User: A valine sits among lysines on a helix of my target, the YpoC-like domain-containing protein from Neobacillus. How does my 77-residue minibinder meet that surface?

Target sequence: MNNSSKQVSKILENWTKIKTQIEVLIQERKQKETTDFMQRGIELFTDLLYFTNDIEENERNTTSISQLKIKPVNLEERLSFIKSRPNLYHSFRQLSELMGEQEKLYAKKLVLKKSSK

Starting design: DPDAGLSPEDRRLARILRGLKRPKDGLYAAIIFMLKIVKNLPEGSPRAKRLIQIAAEILKPADKVSERMAEVRDMMN

Here is the predicted structure of the unmutated complex.
Amino acid sequence: MNNSSKQVSKILENWTKIKTQIEVLIQERKQKETTDFMQRGIELFTDLLYFTNDIEENERNTTSISQLKIKPVNLEERLSFIKSRPNLYHSFRQLSELMGEQEKLYAKKLVLKKSSK
Amino acid sequence: DPDAGLSPEDRRLARILRGLKRPKDGLYAAIIFMLKIVKNLPEGSPRAKRLIQIAAEILKPADKVSERMAEVRDMMN
Repeated sequence: MNNSSKQVSKILENWTKIKTQIEVLIQERKQKETTDFMQRGIELFTDLLYFTNDIEENERNTTSISQLKIKPVNLEERLSFIKSRPNLYHSFRQLSELMGEQEKLYAKKLVLKKSSK
Repeated sequence: DPDAGLSPEDRRLARILRGLKRPKDGLYAAIIFMLKIVKNLPEGSPRAKRLIQIAAEILKPADKVSERMAEVRDMMN
């Protein structure tokens, strides 16, 4: 029953680690070295996004992000920019915002589901 | 600096948005923390049910603040 909740907790825990690594690199003025961490961060966001929308792993290839109902405002544009310019500070800020926004959406979904029964 | 390029009126609206964002984020943080506590409680226990009920009640004002922030955002050019 709480298997999705454990997976989401892992996603968020891993994001915290990735975020810290990116922050260290930026502090050290090594922004060019953030690309691999940003790619991993984008994967974590995507996992959370699909979990929030109840899309099973085997259905991700056939489900466009545009079809998802529970997502941040202007997601497609924001995510496209992040993917095209992953080592910019602005992209890191945007990815961090997307993660926080999606976490709130997941929490809202959980509260509404649990409070109805 | 975060308000660079904004008119004086839009600077005041941006300041309002920042003031609303802080309590809104706090309400969501509390909801998220309550869900973490519930995760470690027996399913359907009285304490778990009460925390979920409290989270649902807090969600209402959090959503209302979000709606008012959208209205303020729409006032900006």

Model: That valine is the target's V111, and two binder helices lie against the stretch around it. From the first, Y28, I32 and L35 cover the target from E103 to V111. From the second, I52, A55 and L59 cover K108 to S115. The binder's D25 and D63 form salt bridges with the target's K104 and K108, respectively. All structures and effects on binding here come from computation rather than experiment.

User: What does E67K do in the binder's second helix?

Model: This variant is predicted to bind better, and it becomes the best design so far. Neither the glutamate nor the lysine keeps a steady contact with the target, so the contacts do not explain why reversing the charge helps.

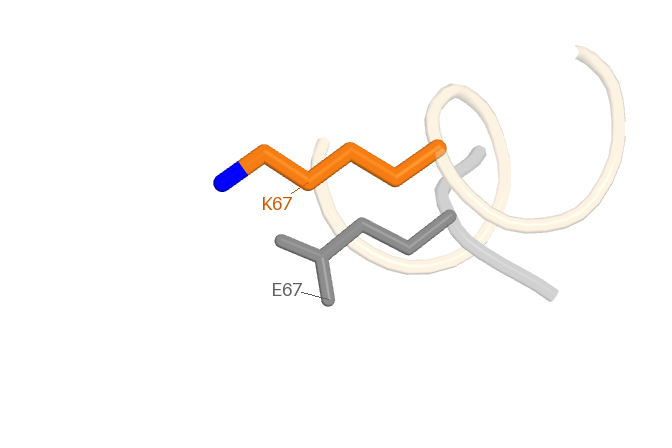
Close-up of E67K, with the old side chain gray and the new one orange; target residues, blue in these views, are too distant to be drawn here. These views use one predicted model apiece and draw its polar contacts as dashes; only those that persist from model to model count as bonds in the text.

User: With K67 kept, what about L35W together with A55H?

Model: The pair is predicted to bind far worse. Binder L35 normally rests against the target's A107, L110 and V111, while A55 meets V111 from the other helix. The variant has no reliable placement on the target. Two bulky rings may crowd the valine, though their effects cannot be separated.

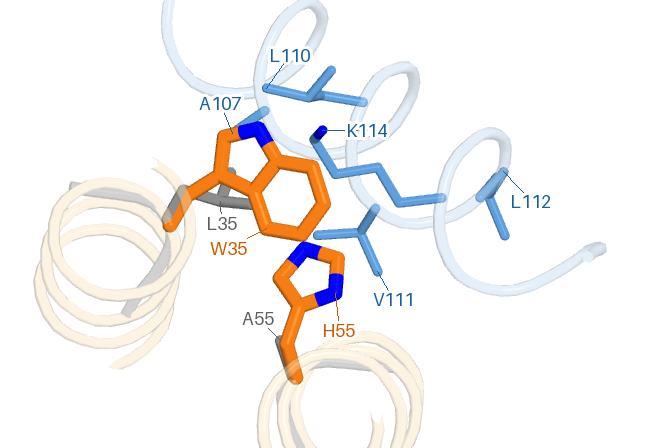
L35W and A55H laid onto the earlier design's pose, beside target A107, L110, V111, L112 and K114.

User: How does K39A fare in the first helix?

Model: It is predicted to bind about as well as the best design so far, and is not kept. The lysine's hydrogen bond to target S9 gives way to an alanine contact with target M1. Either that bond contributes little or the new contact makes up for it.

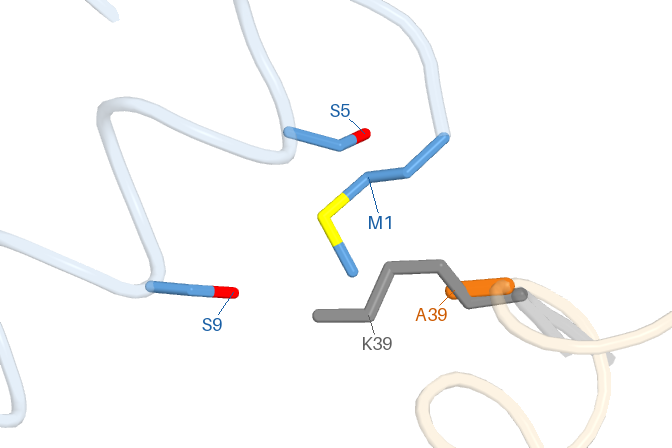
K39A with target M1, S5 and S9.

User: And I32A, on the same helix?

Model: Predicted binding is far worse. The isoleucine lies against the target's E103, and with alanine the binder finds no dependable position. A glutamate has a hydrocarbon stem that can support nonpolar packing, and a lone methyl group is probably too short to reach it.

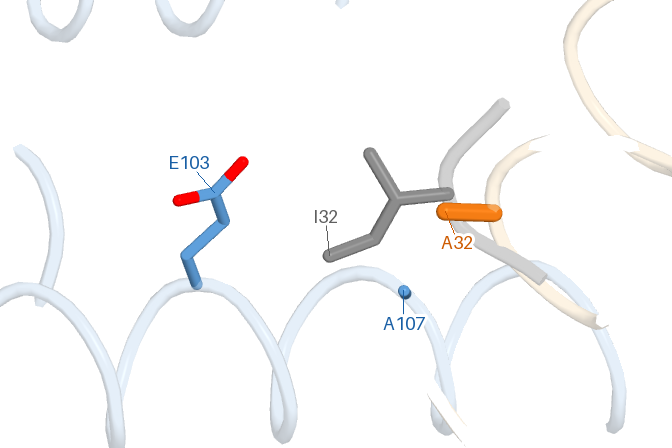
I32A beside target E103 and A107.

User: What happens with I52T in the second helix?

Model: The variant is predicted to bind far worse. Binder I52 leans on the target's K114 and S115, whereas threonine retains only K114. The smaller, more polar side chain seems to cover this end of the site poorly.

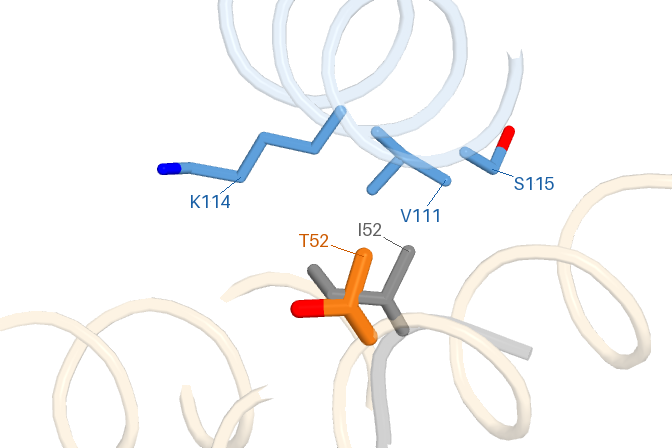
I52T with target V111, K114 and S115.

User: Suppose L35E and D63P come together.

Model: That combination is predicted to bind far worse. It replaces the leucine covering target A107, L110 and V111 and the aspartate paired with target K108, and no trustworthy complex emerges. Burying a charge on a nonpolar patch is costly, and proline both removes the acid and can disturb a helix. Either mutation could be responsible.

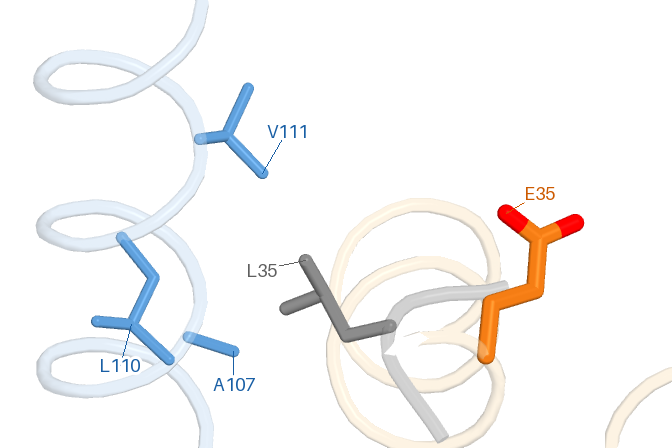
L35E beside target A107, L110 and V111.

User: What does L59E do by itself?

Model: With this mutation, the design is predicted to bind far worse. L59, on the binder's second helix, nestles against the target's K108, V111 and L112, and the variant's placement is uncertain. Although an acid might pair with the lysine, it is probably a poor neighbor for the valine and leucine.

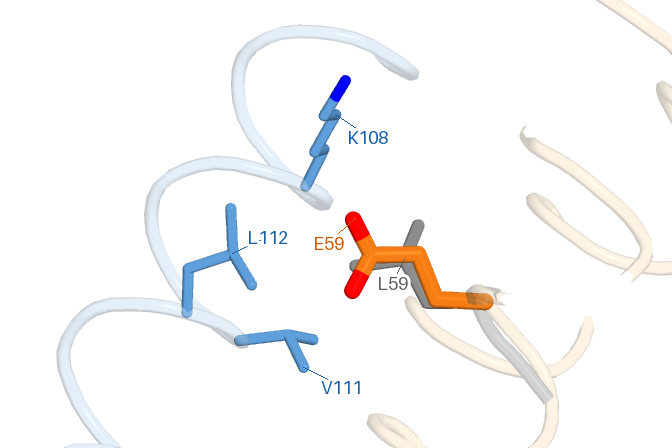
L59E overlaid on the earlier design's pose, with target K108, V111 and L112.

User: Back on the first helix, how about I31T?

Model: It is predicted to bind far worse. Binder I31 only grazes the target's A107 and V111. Threonine brushes V111 alone, and binder L59 also loses its contact with target L112. This suggests that position 31 helps seat other interface residues despite its own light contact.

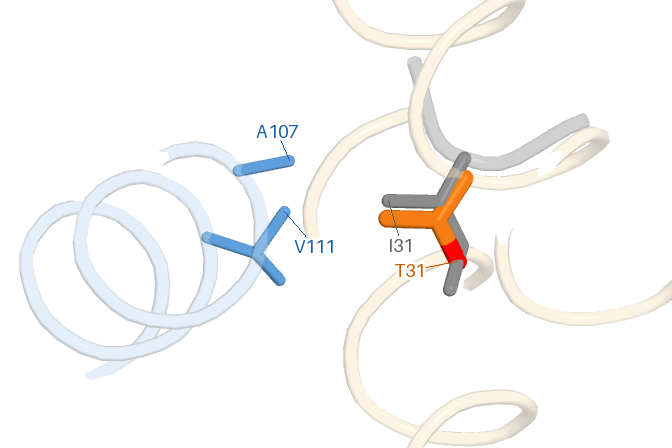
I31T near target A107 and V111.

User: What comes of pairing I32G with L59Q?

Model: Far worse binding is predicted. The binder's I32 and L59 ordinarily engage target E103 and the K108, V111 and L112 cluster, respectively. The variant sits differently, with G32 just reaching target H90 and Q59 against target R85 and L88. Losing both nonpolar side chains plausibly leaves too little to hold the original arrangement.

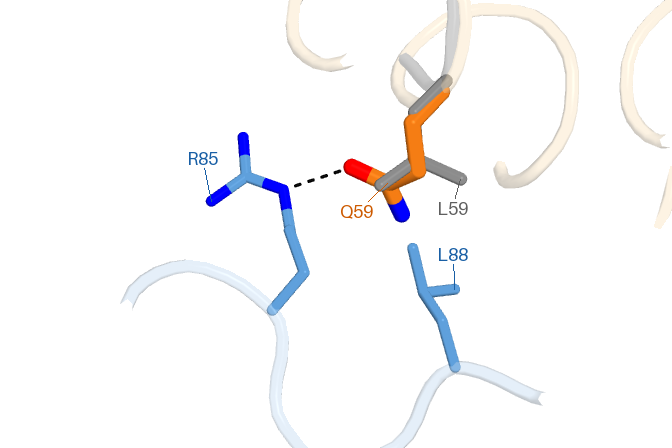
L59Q with target R85 and L88, the old binder laid onto the new pose.

User: And I31R with A56H?

Model: Together they give a variant predicted to bind far worse. Binder I31 lightly touches target A107 and V111, and A56, on the second helix, skims V111 and S115. No convincing bound arrangement remains after the mutations. There may be too little room for larger, polar groups, but neither can be singled out.

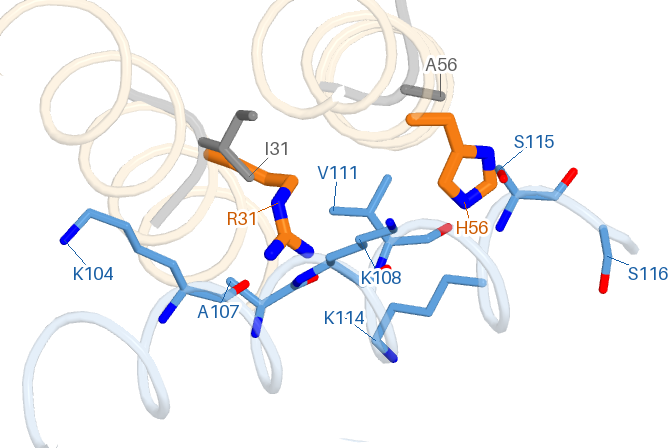
A56H and I31R placed on the earlier design's pose, around target K104, A107, K108, V111, K114, S115 and S116.

User: How does I31M compare with the best design so far?

Model: It too is predicted to bind far worse. Methionine presses against target A107, K108 and V111, more fully than isoleucine meets the surface. Meanwhile, binder L59 loses V111, binder I32 gains contact with target K104, and binder K24 brings its positive charge close to that same lysine. The extra contact apparently comes at the expense of the surrounding fit.

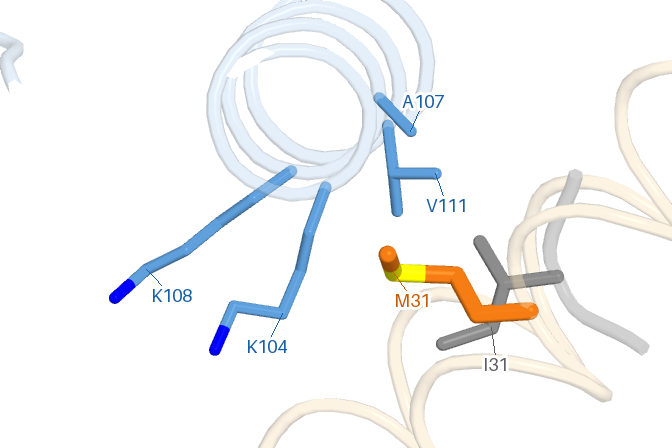
I31M among target K104, A107, K108 and V111.

User: What about Y28F in the first helix?

Model: Predicted binding is essentially unchanged, and the tyrosine stays. Both rings lie against the target's K104, which suggests that the hydroxyl adds little.

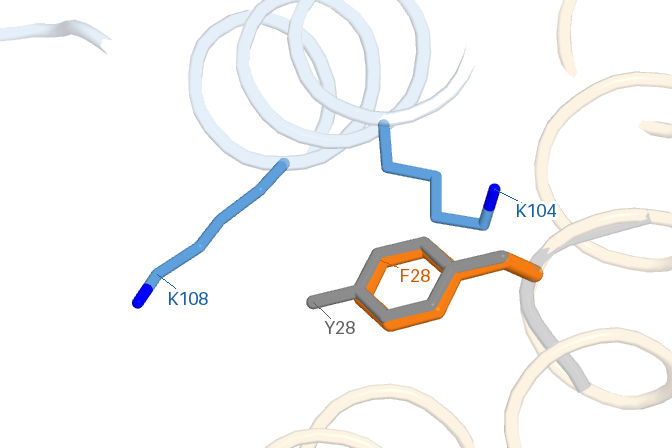
Y28F beside target K104 and K108.

User: And Y28K at that position?

Model: Lysine there is predicted to make the design bind far worse. The ring that rests on target K104 is gone, and the binder cannot be placed with confidence. Since phenylalanine is tolerated, a flat surface along the lysine's carbon chain seems to matter. A positive charge may also be repelled here.

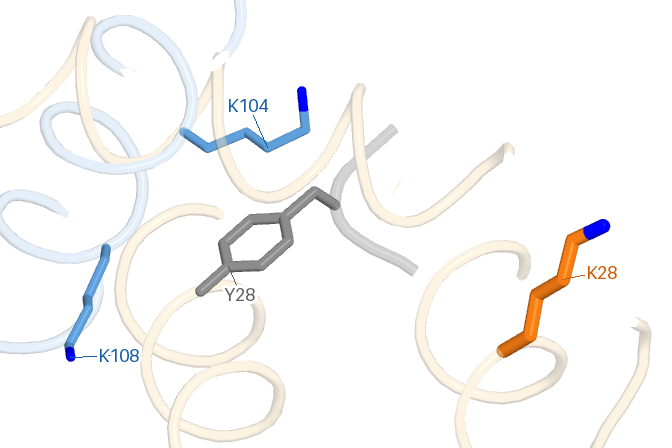
Y28K superimposed on the earlier design's pose, with target K104 and K108.

User: One turn earlier in that helix, what does D25Y do?

Model: This variant is predicted to bind far worse. Tyrosine still lies against target K104, but it cannot form the aspartate's salt bridge, and binder L59 loses contact with target V111. Packing appears to be a poor substitute for a negative charge at this position.

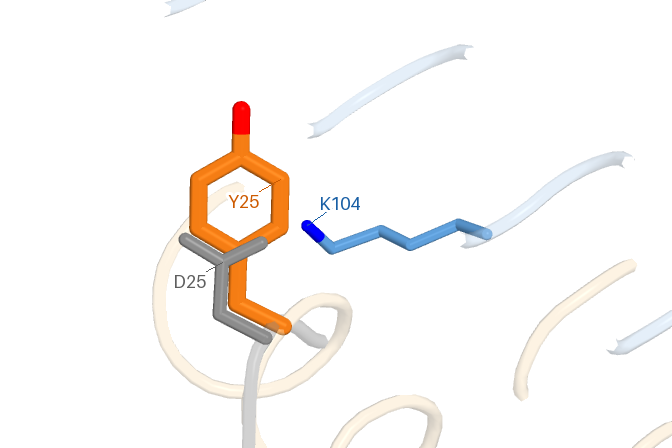
D25Y with target K104.

User: What if D25E is combined with L35W?

Model: The result is predicted to bind far worse. Beforehand, binder D25 pairs with target K104 and L35 covers A107, L110 and V111; afterward, there is no reliable model of the complex. Glutamate preserves the charge, so tryptophan's bulk is the likelier cause. That fits the other variant containing L35W, though neither isolates it.

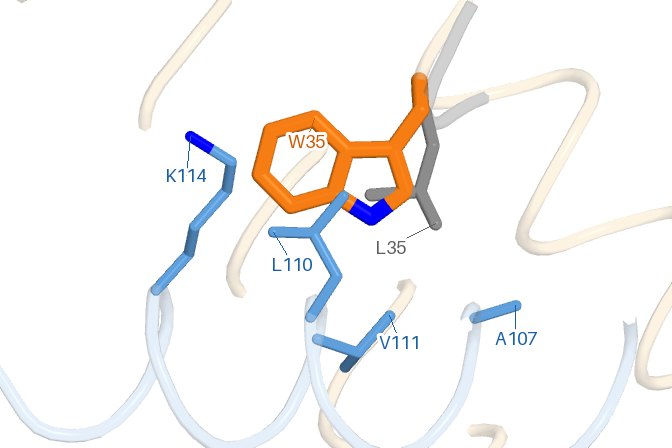
L35W set onto the earlier design's pose, beside target A107, L110, V111 and K114.

User: How do P23I and K39A do together, both in the first helix?

Model: This pair is predicted to bind better, and both mutations join E67K in the best design so far. Position 23 has no lasting target contact as either proline or isoleucine. A39 gives up the hydrogen bond to target S9 without a steady replacement, while binder K24 now settles against target K104.

Because K39A alone changes little, the gain seems to depend on P23I, by itself or in combination. Replacing proline may let the local backbone adjust and reposition the neighboring K24.

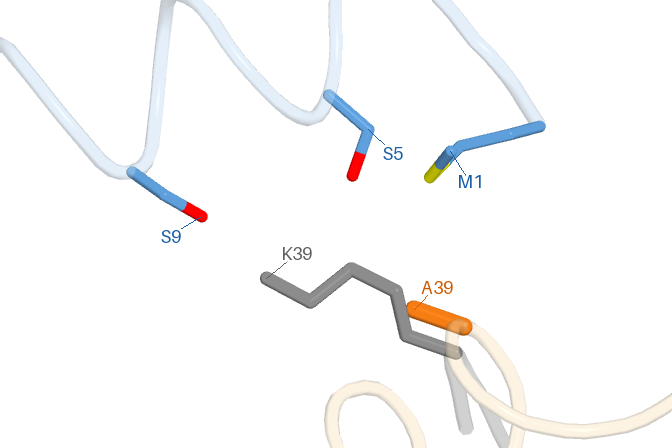
K39A shown with target M1, S5 and S9.

User: On that design, what is the effect of D25E with D63E?

Model: The variant is predicted to bind about equally well, so neither mutation is carried forward. Binder E25 only brushes target K104 where aspartate forms a salt bridge, and binder K24 loses its packing there. E63 keeps the bridge to target K108 and also lies along that side chain. A gain at one lysine may offset a loss at the other.

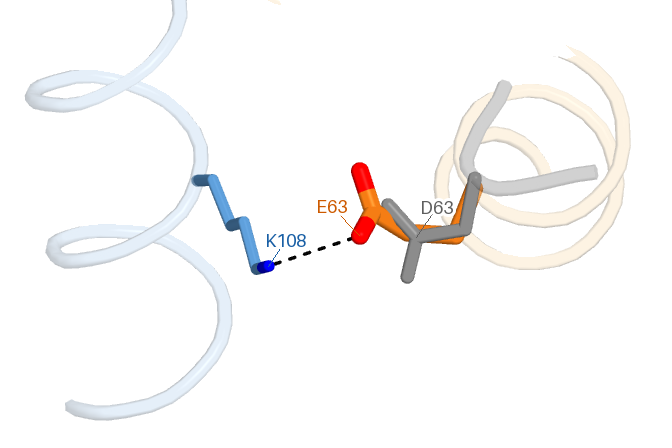
D63E with target K108.

User: Which design is best overall?

Model: The one carrying P23I, K39A and E67K. It is predicted to bind far better than the starting design, and its interface is modelled with confidence.

Final design: DPDAGLSPEDRRLARILRGLKRIKDGLYAAIIFMLKIVANLPEGSPRAKRLIQIAAEILKPADKVSKRMAEVRDMMN

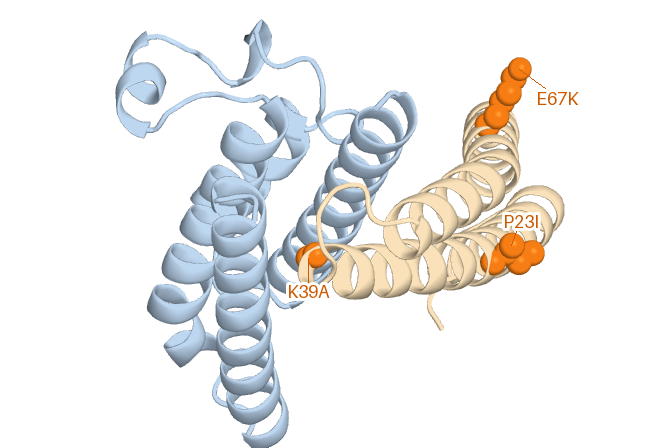
The whole final complex, with the target pale blue, the binder pale orange and the side chains that differ from the start as orange spheres.

User: So what does this target want from a binder?

Model: The predictions favor a closely fitted nonpolar surface around the target's A107 and V111, with acids facing its lysines. On the binder, L35 covers target A107, L110 and V111, and L59 covers K108, V111 and L112. Binder I32 reaches target E103 and A107 at one end, and I52 meets K114 and S115 at the other. Position 31 favors isoleucine over threonine or methionine. Small residues look prudent at 55 and 56, although that evidence comes only from paired mutations.

Binder position 28 favors an aromatic ring against target K104, either tyrosine or phenylalanine. Positions 25 and 63 suit acids facing target K104 and K108, with glutamates tolerated as a pair. The predicted gains come from residues that make no steady target contact themselves, with the central interface left intact.

Within that interface, the predictions argue against shrinking the large nonpolar side chains, making them polar or charged, crowding V111 with bulkier groups, or giving up the ring or the acid beside K104.